Target sequence: MKELTIFAEDRVGLLAKISNKLSEKKININYISAESIGGTAVIHLVVKDAEKVKRVLEEAGFLTAVSDVLVLKLTDRPGEMGTVAAILAFKGVNIRSVYSLEKKGKGGIFAFKVDDIKKAKEAVRSYVYTGMD

Starting binder sequence: MTSAERRFKDAEELIVKDNIEKNPENRDLGEELLRIIENGFSPGYSEEEFEKEHRRLKRKLEKKREDPGIQELMMLLKLLYRVVKHMYKRRRRQ

The target was an ACT domain-containing protein from Candidatus Micrarchaeota, and the binder was a 94-residue minibinder. Helices 1 and 4 of the binder lay across the target's strands, covering a largely nonpolar patch formed by Phe7, Ile37, Thr40, Leu63 and Ala65, with Glu3, Glu9 and Arg96 offering charged partners. All structures and changes in binding were computed, and none was measured.

The first design combined Leu76 to Phe with His86 to Tyr, which appeared to leave predicted affinity lower. In the starting binder, Leu76 rested on target Leu63, and His86 on target Ile37 and Gly38. The new complex could not be modelled reliably, so crowding by the larger rings was only a possibility. The starting binder remained the working design.

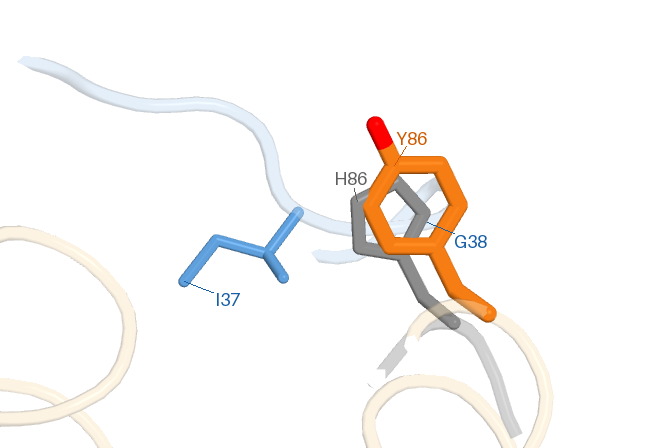
His86 to Tyr beside target Ile37 and Gly38, with the old side chain in gray, the new one in orange and target residues in blue. These views use one predicted model apiece and draw its polar contacts as dashes; the discussion ignores those that don't recur across predictions.

Glu12 to Phe, in helix 1, strengthened the modelled interface. Both side chains lay against target Phe7, but an aromatic ring probably suited that nonpolar partner better than a carboxylate did. Binder Phe8 also gained contact with target Glu35, Ser36 and Ile37, while binder Arg7 lost its hydrogen bond to target His44. This became the working design.

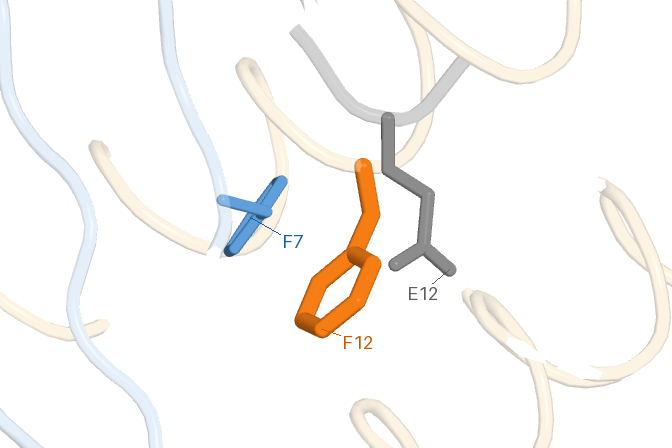
Glu12 to Phe beside target Phe7.

With Ala11 to Thr and Leu14 to Ile swapped in, the binder was predicted to be weaker. Thr11 kept the alanine's contact with target Phe7 and added Thr5, whereas Ile14 kept target Ala65 but lost Ser67. Both new residues branch at the beta carbon, which helices tend to disfavor, and this may have contributed. Neither was retained.

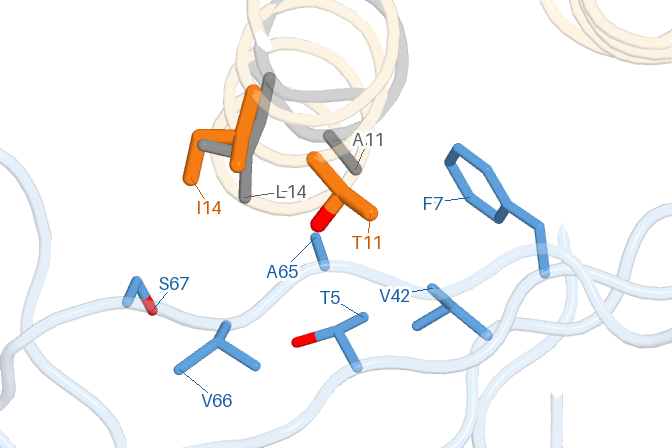
Ala11 to Thr and Leu14 to Ile among target Thr5, Phe7, Ala65 and Ser67.

As a result of Leu76 to Glu and Leu79 to Phe, both in helix 4, predicted affinity was lost. Glu76 only grazed target Leu63, a poor partner for a charged group. Phe79 reached target Ala8, Glu9 and Leu63 and stayed on Thr40, but gave up the leucine's contact with target Phe7 and its backbone hydrogen bond to Thr40. Either replacement could have been responsible, and both were dropped.

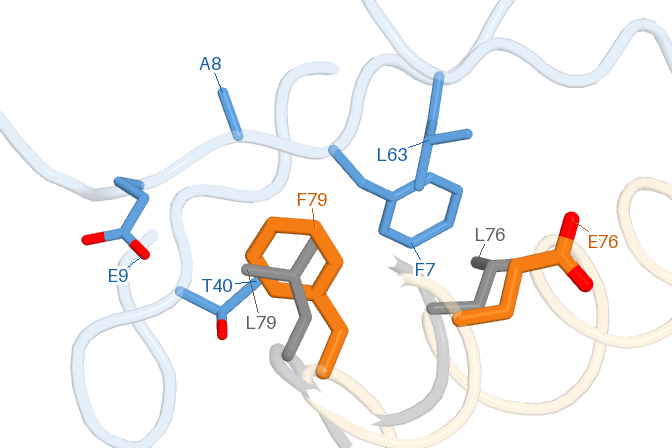
Leu79 to Phe and Leu76 to Glu near target Phe7, Glu9, Thr40 and Leu63.

The design pairing Leu79 to Met with Val83 to Ile was classed by the model as affinity-lowering. Met79 lay on target Phe7, Ala8 and Leu63, without the packing or hydrogen bond at Thr40. Ile83 kept target Thr40 but lost Ile37, and the salt bridge from binder Lys78 to target Glu9 disappeared. Conserving nonpolar character was apparently not enough to preserve the fit, and the pair was set aside.

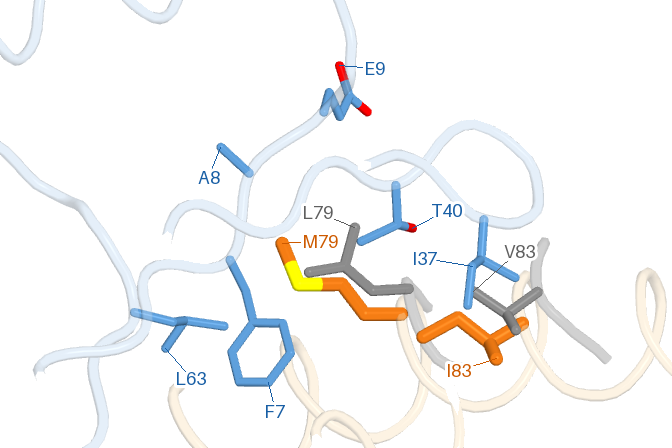
Leu79 to Met and Val83 to Ile near target Phe7, Ile37, Thr40 and Leu63.

Arg6 to Lys together with Phe12 to Met made predicted binding weaker. Lys6 had little contact with target Arg96, which should have eased the repulsion between like charges. Met12 still touched target Phe7, but without ring-to-ring packing, and binder Phe8 withdrew from target Glu35, Ser36 and Ile37. These losses may have outweighed any electrostatic relief, and the working design was unchanged.

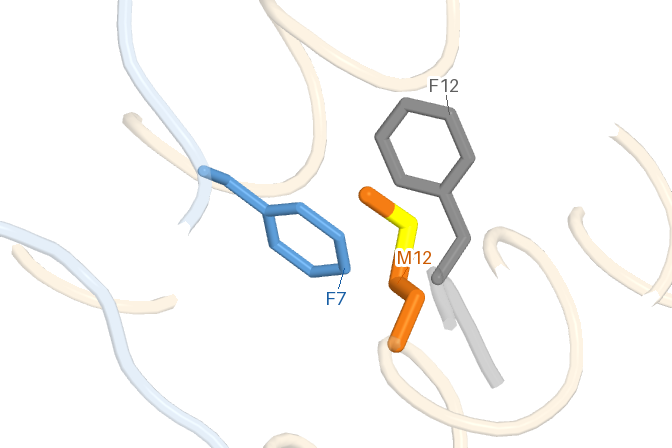
Phe12 to Met beside target Phe7.

Arg7 to Thr with Phe12 to Leu seemed to leave computed affinity far lower. Binder Arg7 had formed a salt bridge with target Glu35, whereas the short, neutral threonine touched target His44 and hydrogen-bonded to Ser97. Leu12 scarcely reached target Phe7. An ion pair and an aromatic contact were thus lost together, and their shares could not be separated. Both replacements were discarded.

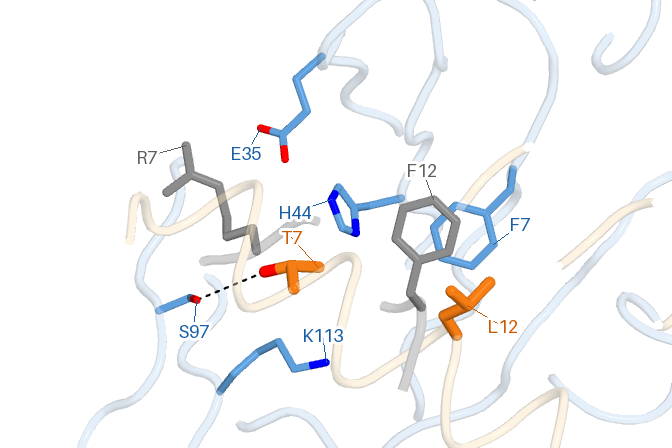
Arg7 to Thr and Phe12 to Leu near target Phe7, Glu35, His44 and Ser97.

According to the model, Ile15 to Met with Arg82 to Lys strengthened the interface. Met15, in helix 1, kept the isoleucine's contacts with target Phe7, Thr64 and Ala65 and extended to Thr5, Ile6 and Leu63. Lys82, in helix 4, exchanged the arginine's salt bridge with target Glu9 for a hydrogen bond to the backbone of target Gly39. The flexible methionine plausibly filled the surface better, although neither replacement was tested alone. Both entered the working design.

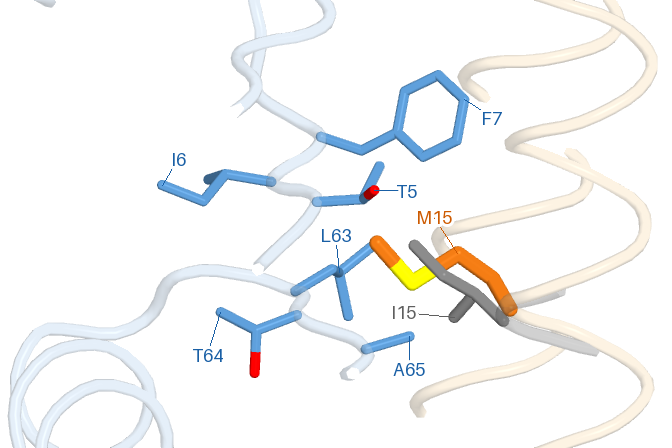
Ile15 to Met among target Thr5, Ile6, Phe7, Leu63, Thr64 and Ala65.

Introducing Ala4 to Lys and Leu14 to Ile gave a binder predicted to bind much like the working design. Where the alanine had hardly reached the target, Lys4 lay along Glu35 and Ile37 and hydrogen-bonded to the backbone of Ser36. Ile14 largely lost the leucine's packing against target Ala65 and Ser67. A gain and a loss may have cancelled, and the pair was not adopted.

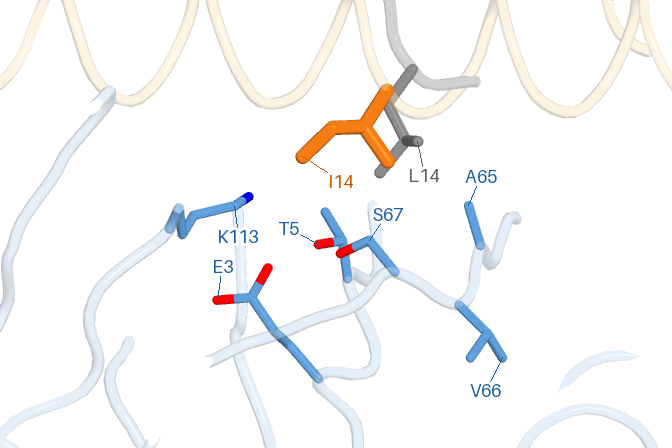
Leu14 to Ile near target Thr5, Ala65, Ser67 and Lys113.

Following Phe12 to Gln and Lys82 to Glu, computed affinity fell. Gln12 stayed against target Phe7 but offered a polar amide in place of a ring. Glu82 lost the hydrogen bond to target Gly39 and brought a negative charge to the neighborhood of target Glu9. Binder Phe8 also left target Glu35 and Ser36. Either replacement could have been unfavorable, and neither was kept.

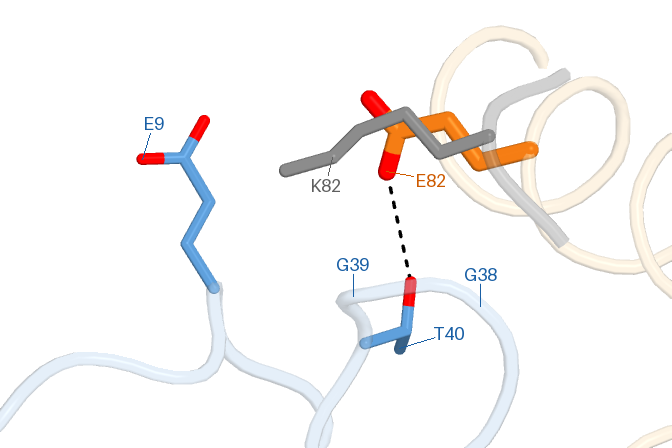
Lys82 to Glu near target Glu9, Gly38, Gly39 and Thr40.

Phe8 to Leu, in helix 1, was rated by the model as strongly affinity-lowering. The phenylalanine had spanned target Phe7, Glu35, Ser36, Ile37, Thr40, Ala41 and Val42, of which leucine retained only Phe7, Ile37 and Val42. Because this replacement stood alone, it identified position 8 as an anchor, probably one that needed a broad ring to cover the strand surface. Phe8 was retained.

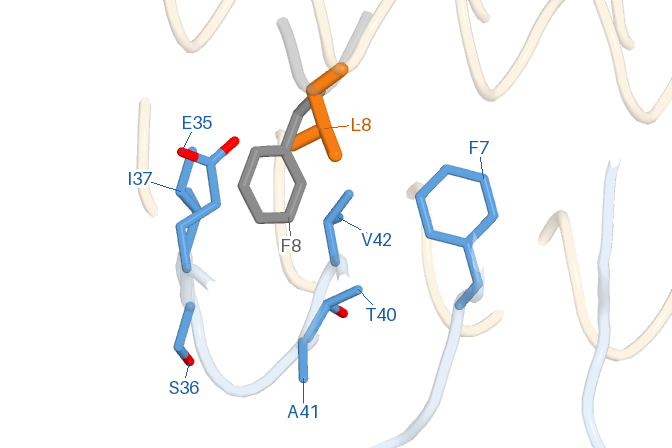
Phe8 to Leu among target Phe7, Glu35, Ser36, Ile37, Thr40 and Val42.

Glu5 to Asp made essentially no difference to predicted binding. Both acidic side chains sat at the margin of the interface, just brushing target Ile37, so shortening the residue presumably removed little of value. The working design kept Glu5.

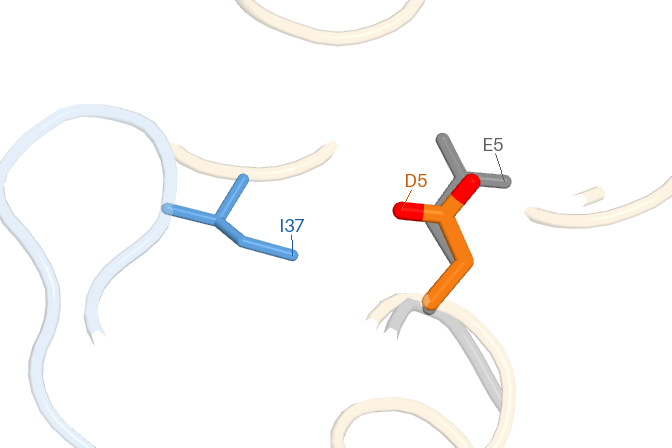
Glu5 to Asp near target Ile37.

Glu5 to Asp combined with Leu79 to Val appeared to leave predicted affinity far lower. No dependable model of the complex was obtained. Since Asp5 alone had been neutral, Val79 was the likely cause. A shorter, beta-branched side chain may have failed to reproduce the leucine's packing on target Phe7 and Thr40. The design was not carried forward.

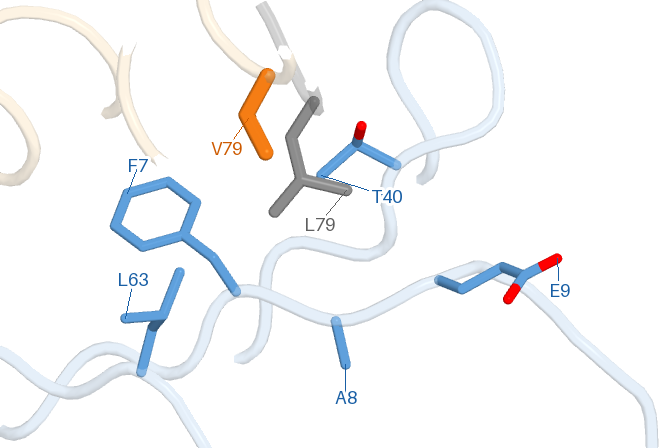
Leu79 to Val near target Phe7, Thr40 and Leu63.

The model indicated that Ala11 to Arg with Met15 to Trp greatly weakened the interface. Ala11 had fitted against target Phe7 and Val42, and Met15 between target Phe7 and the Leu63 to Ala65 stretch. The resulting complex was too uncertain for contacts to be assigned, but much larger side chains at these close-packed positions could have held helix 1 off the target. Both were rejected.

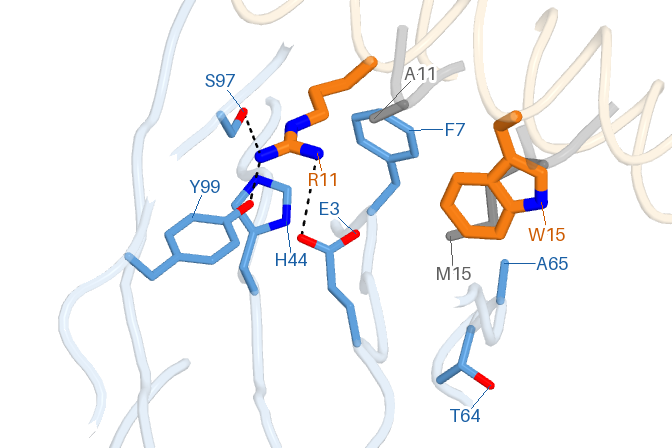
Met15 to Trp and Ala11 to Arg near target Phe7, His44, Thr64 and Ala65.

With Ala4 to Lys and Leu79 to His in place, the binder was predicted to be stronger. Lys4 again lay along target Glu35 and Ile37 and hydrogen-bonded to the Ser36 backbone. His79 kept the leucine's packing on target Phe7 and Thr40, added Ala8 and Glu9, and hydrogen-bonded to Thr40. A polar ring may have suited this partly polar spot. Lys4 had earlier been part of a neutral pair, but that did not establish which replacement supplied the gain. Both joined the working design.

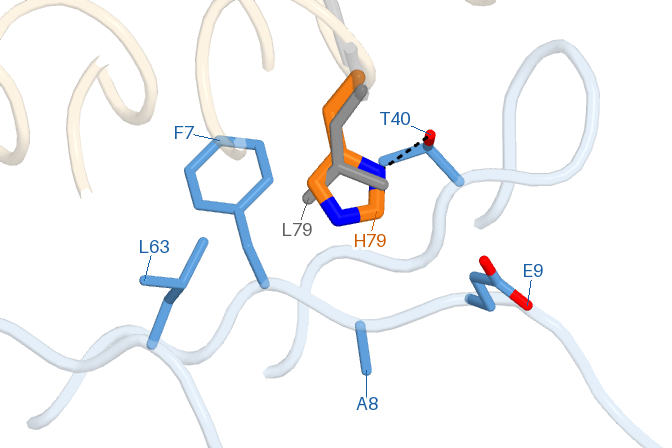
Leu79 to His near target Phe7, Ala8, Glu9 and Thr40.

As a result of Lys4 to His and Val83 to His, a large amount of predicted affinity was lost. His4 hydrogen-bonded to target Glu35 but gave up Ile37 and the Ser36 backbone. His83 kept target Ile37 but lost Thr40, perhaps because a bulky polar ring fitted poorly where valine had sat. Neither replacement was retained.

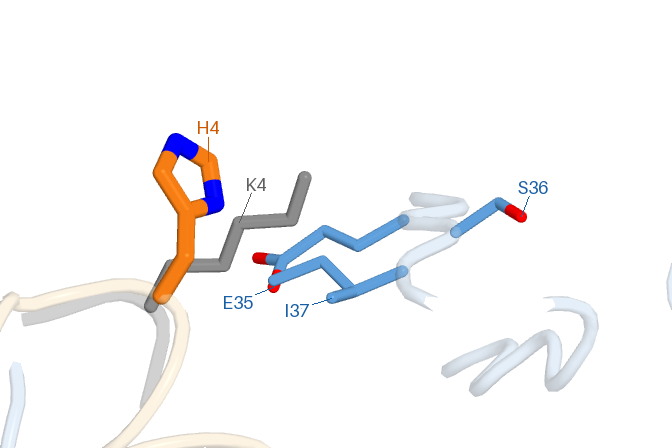
Lys4 to His near target Glu35, Ser36 and Ile37.

Lys82 to Ala was classed by the model as affinity-preserving. By this stage the lysine simply rested on target Gly39, and the alanine came only into marginal contact with target Gly38 and Thr40. The long, charged side chain therefore seemed to contribute little in this setting. The working design kept Lys82.

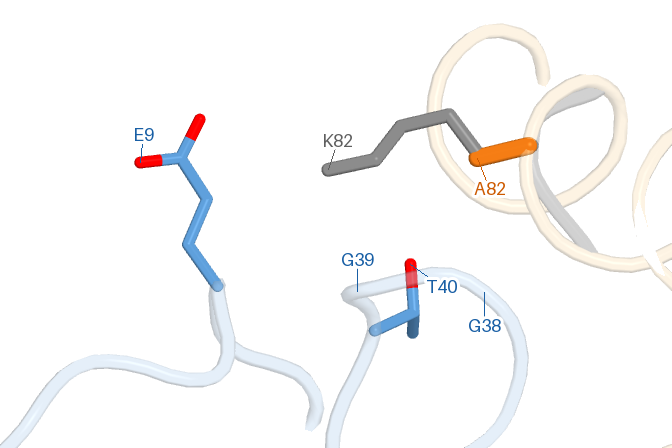
Lys82 to Ala near target Gly38, Gly39 and Thr40.

The best design overall carried Ala4 to Lys, Glu12 to Phe, Ile15 to Met, Leu79 to His and Arg82 to Lys. It was predicted to bind far better than the starting binder, and its interface was modelled with confidence.

Final binder sequence: MTSKERRFKDAFELMVKDNIEKNPENRDLGEELLRIIENGFSPGYSEEEFEKEHRRLKRKLEKKREDPGIQELMMLLKHLYKVVKHMYKRRRRQ

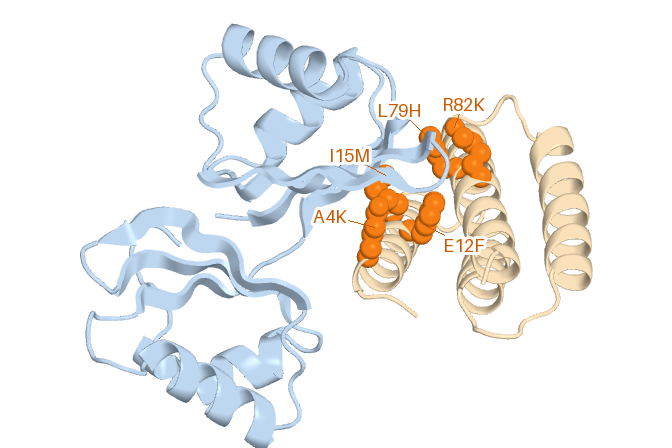
The final complex, with the target in pale blue, the binder in pale orange and side chains that differ from the start as orange spheres.

Overall, the predictions favored a binder that surrounded target Phe7 with well-fitted side chains. The clearest preferences were for phenylalanine at binder position 8, covering target Glu35 to Ile37, Thr40 and Val42, and at position 12, against target Phe7. With less certainty, since they were varied in pairs, the predictions favored a small residue at 11, leucine at 14 and 76, a flexible methionine at 15 and a compact valine at 83. At polar parts of the site, they favored Lys4 reaching the target Ser36 backbone, Arg7 paired with target Glu35, and His79 hydrogen-bonded to target Thr40. Binder positions 5 and 82 tolerated aspartate and alanine, respectively. The predictions argued against shrinking Phe8 or placing valine at 79 and, more tentatively, against removing the ring at 12, adding bulk at 11 and 15, or putting acidic residues at 76 or 82.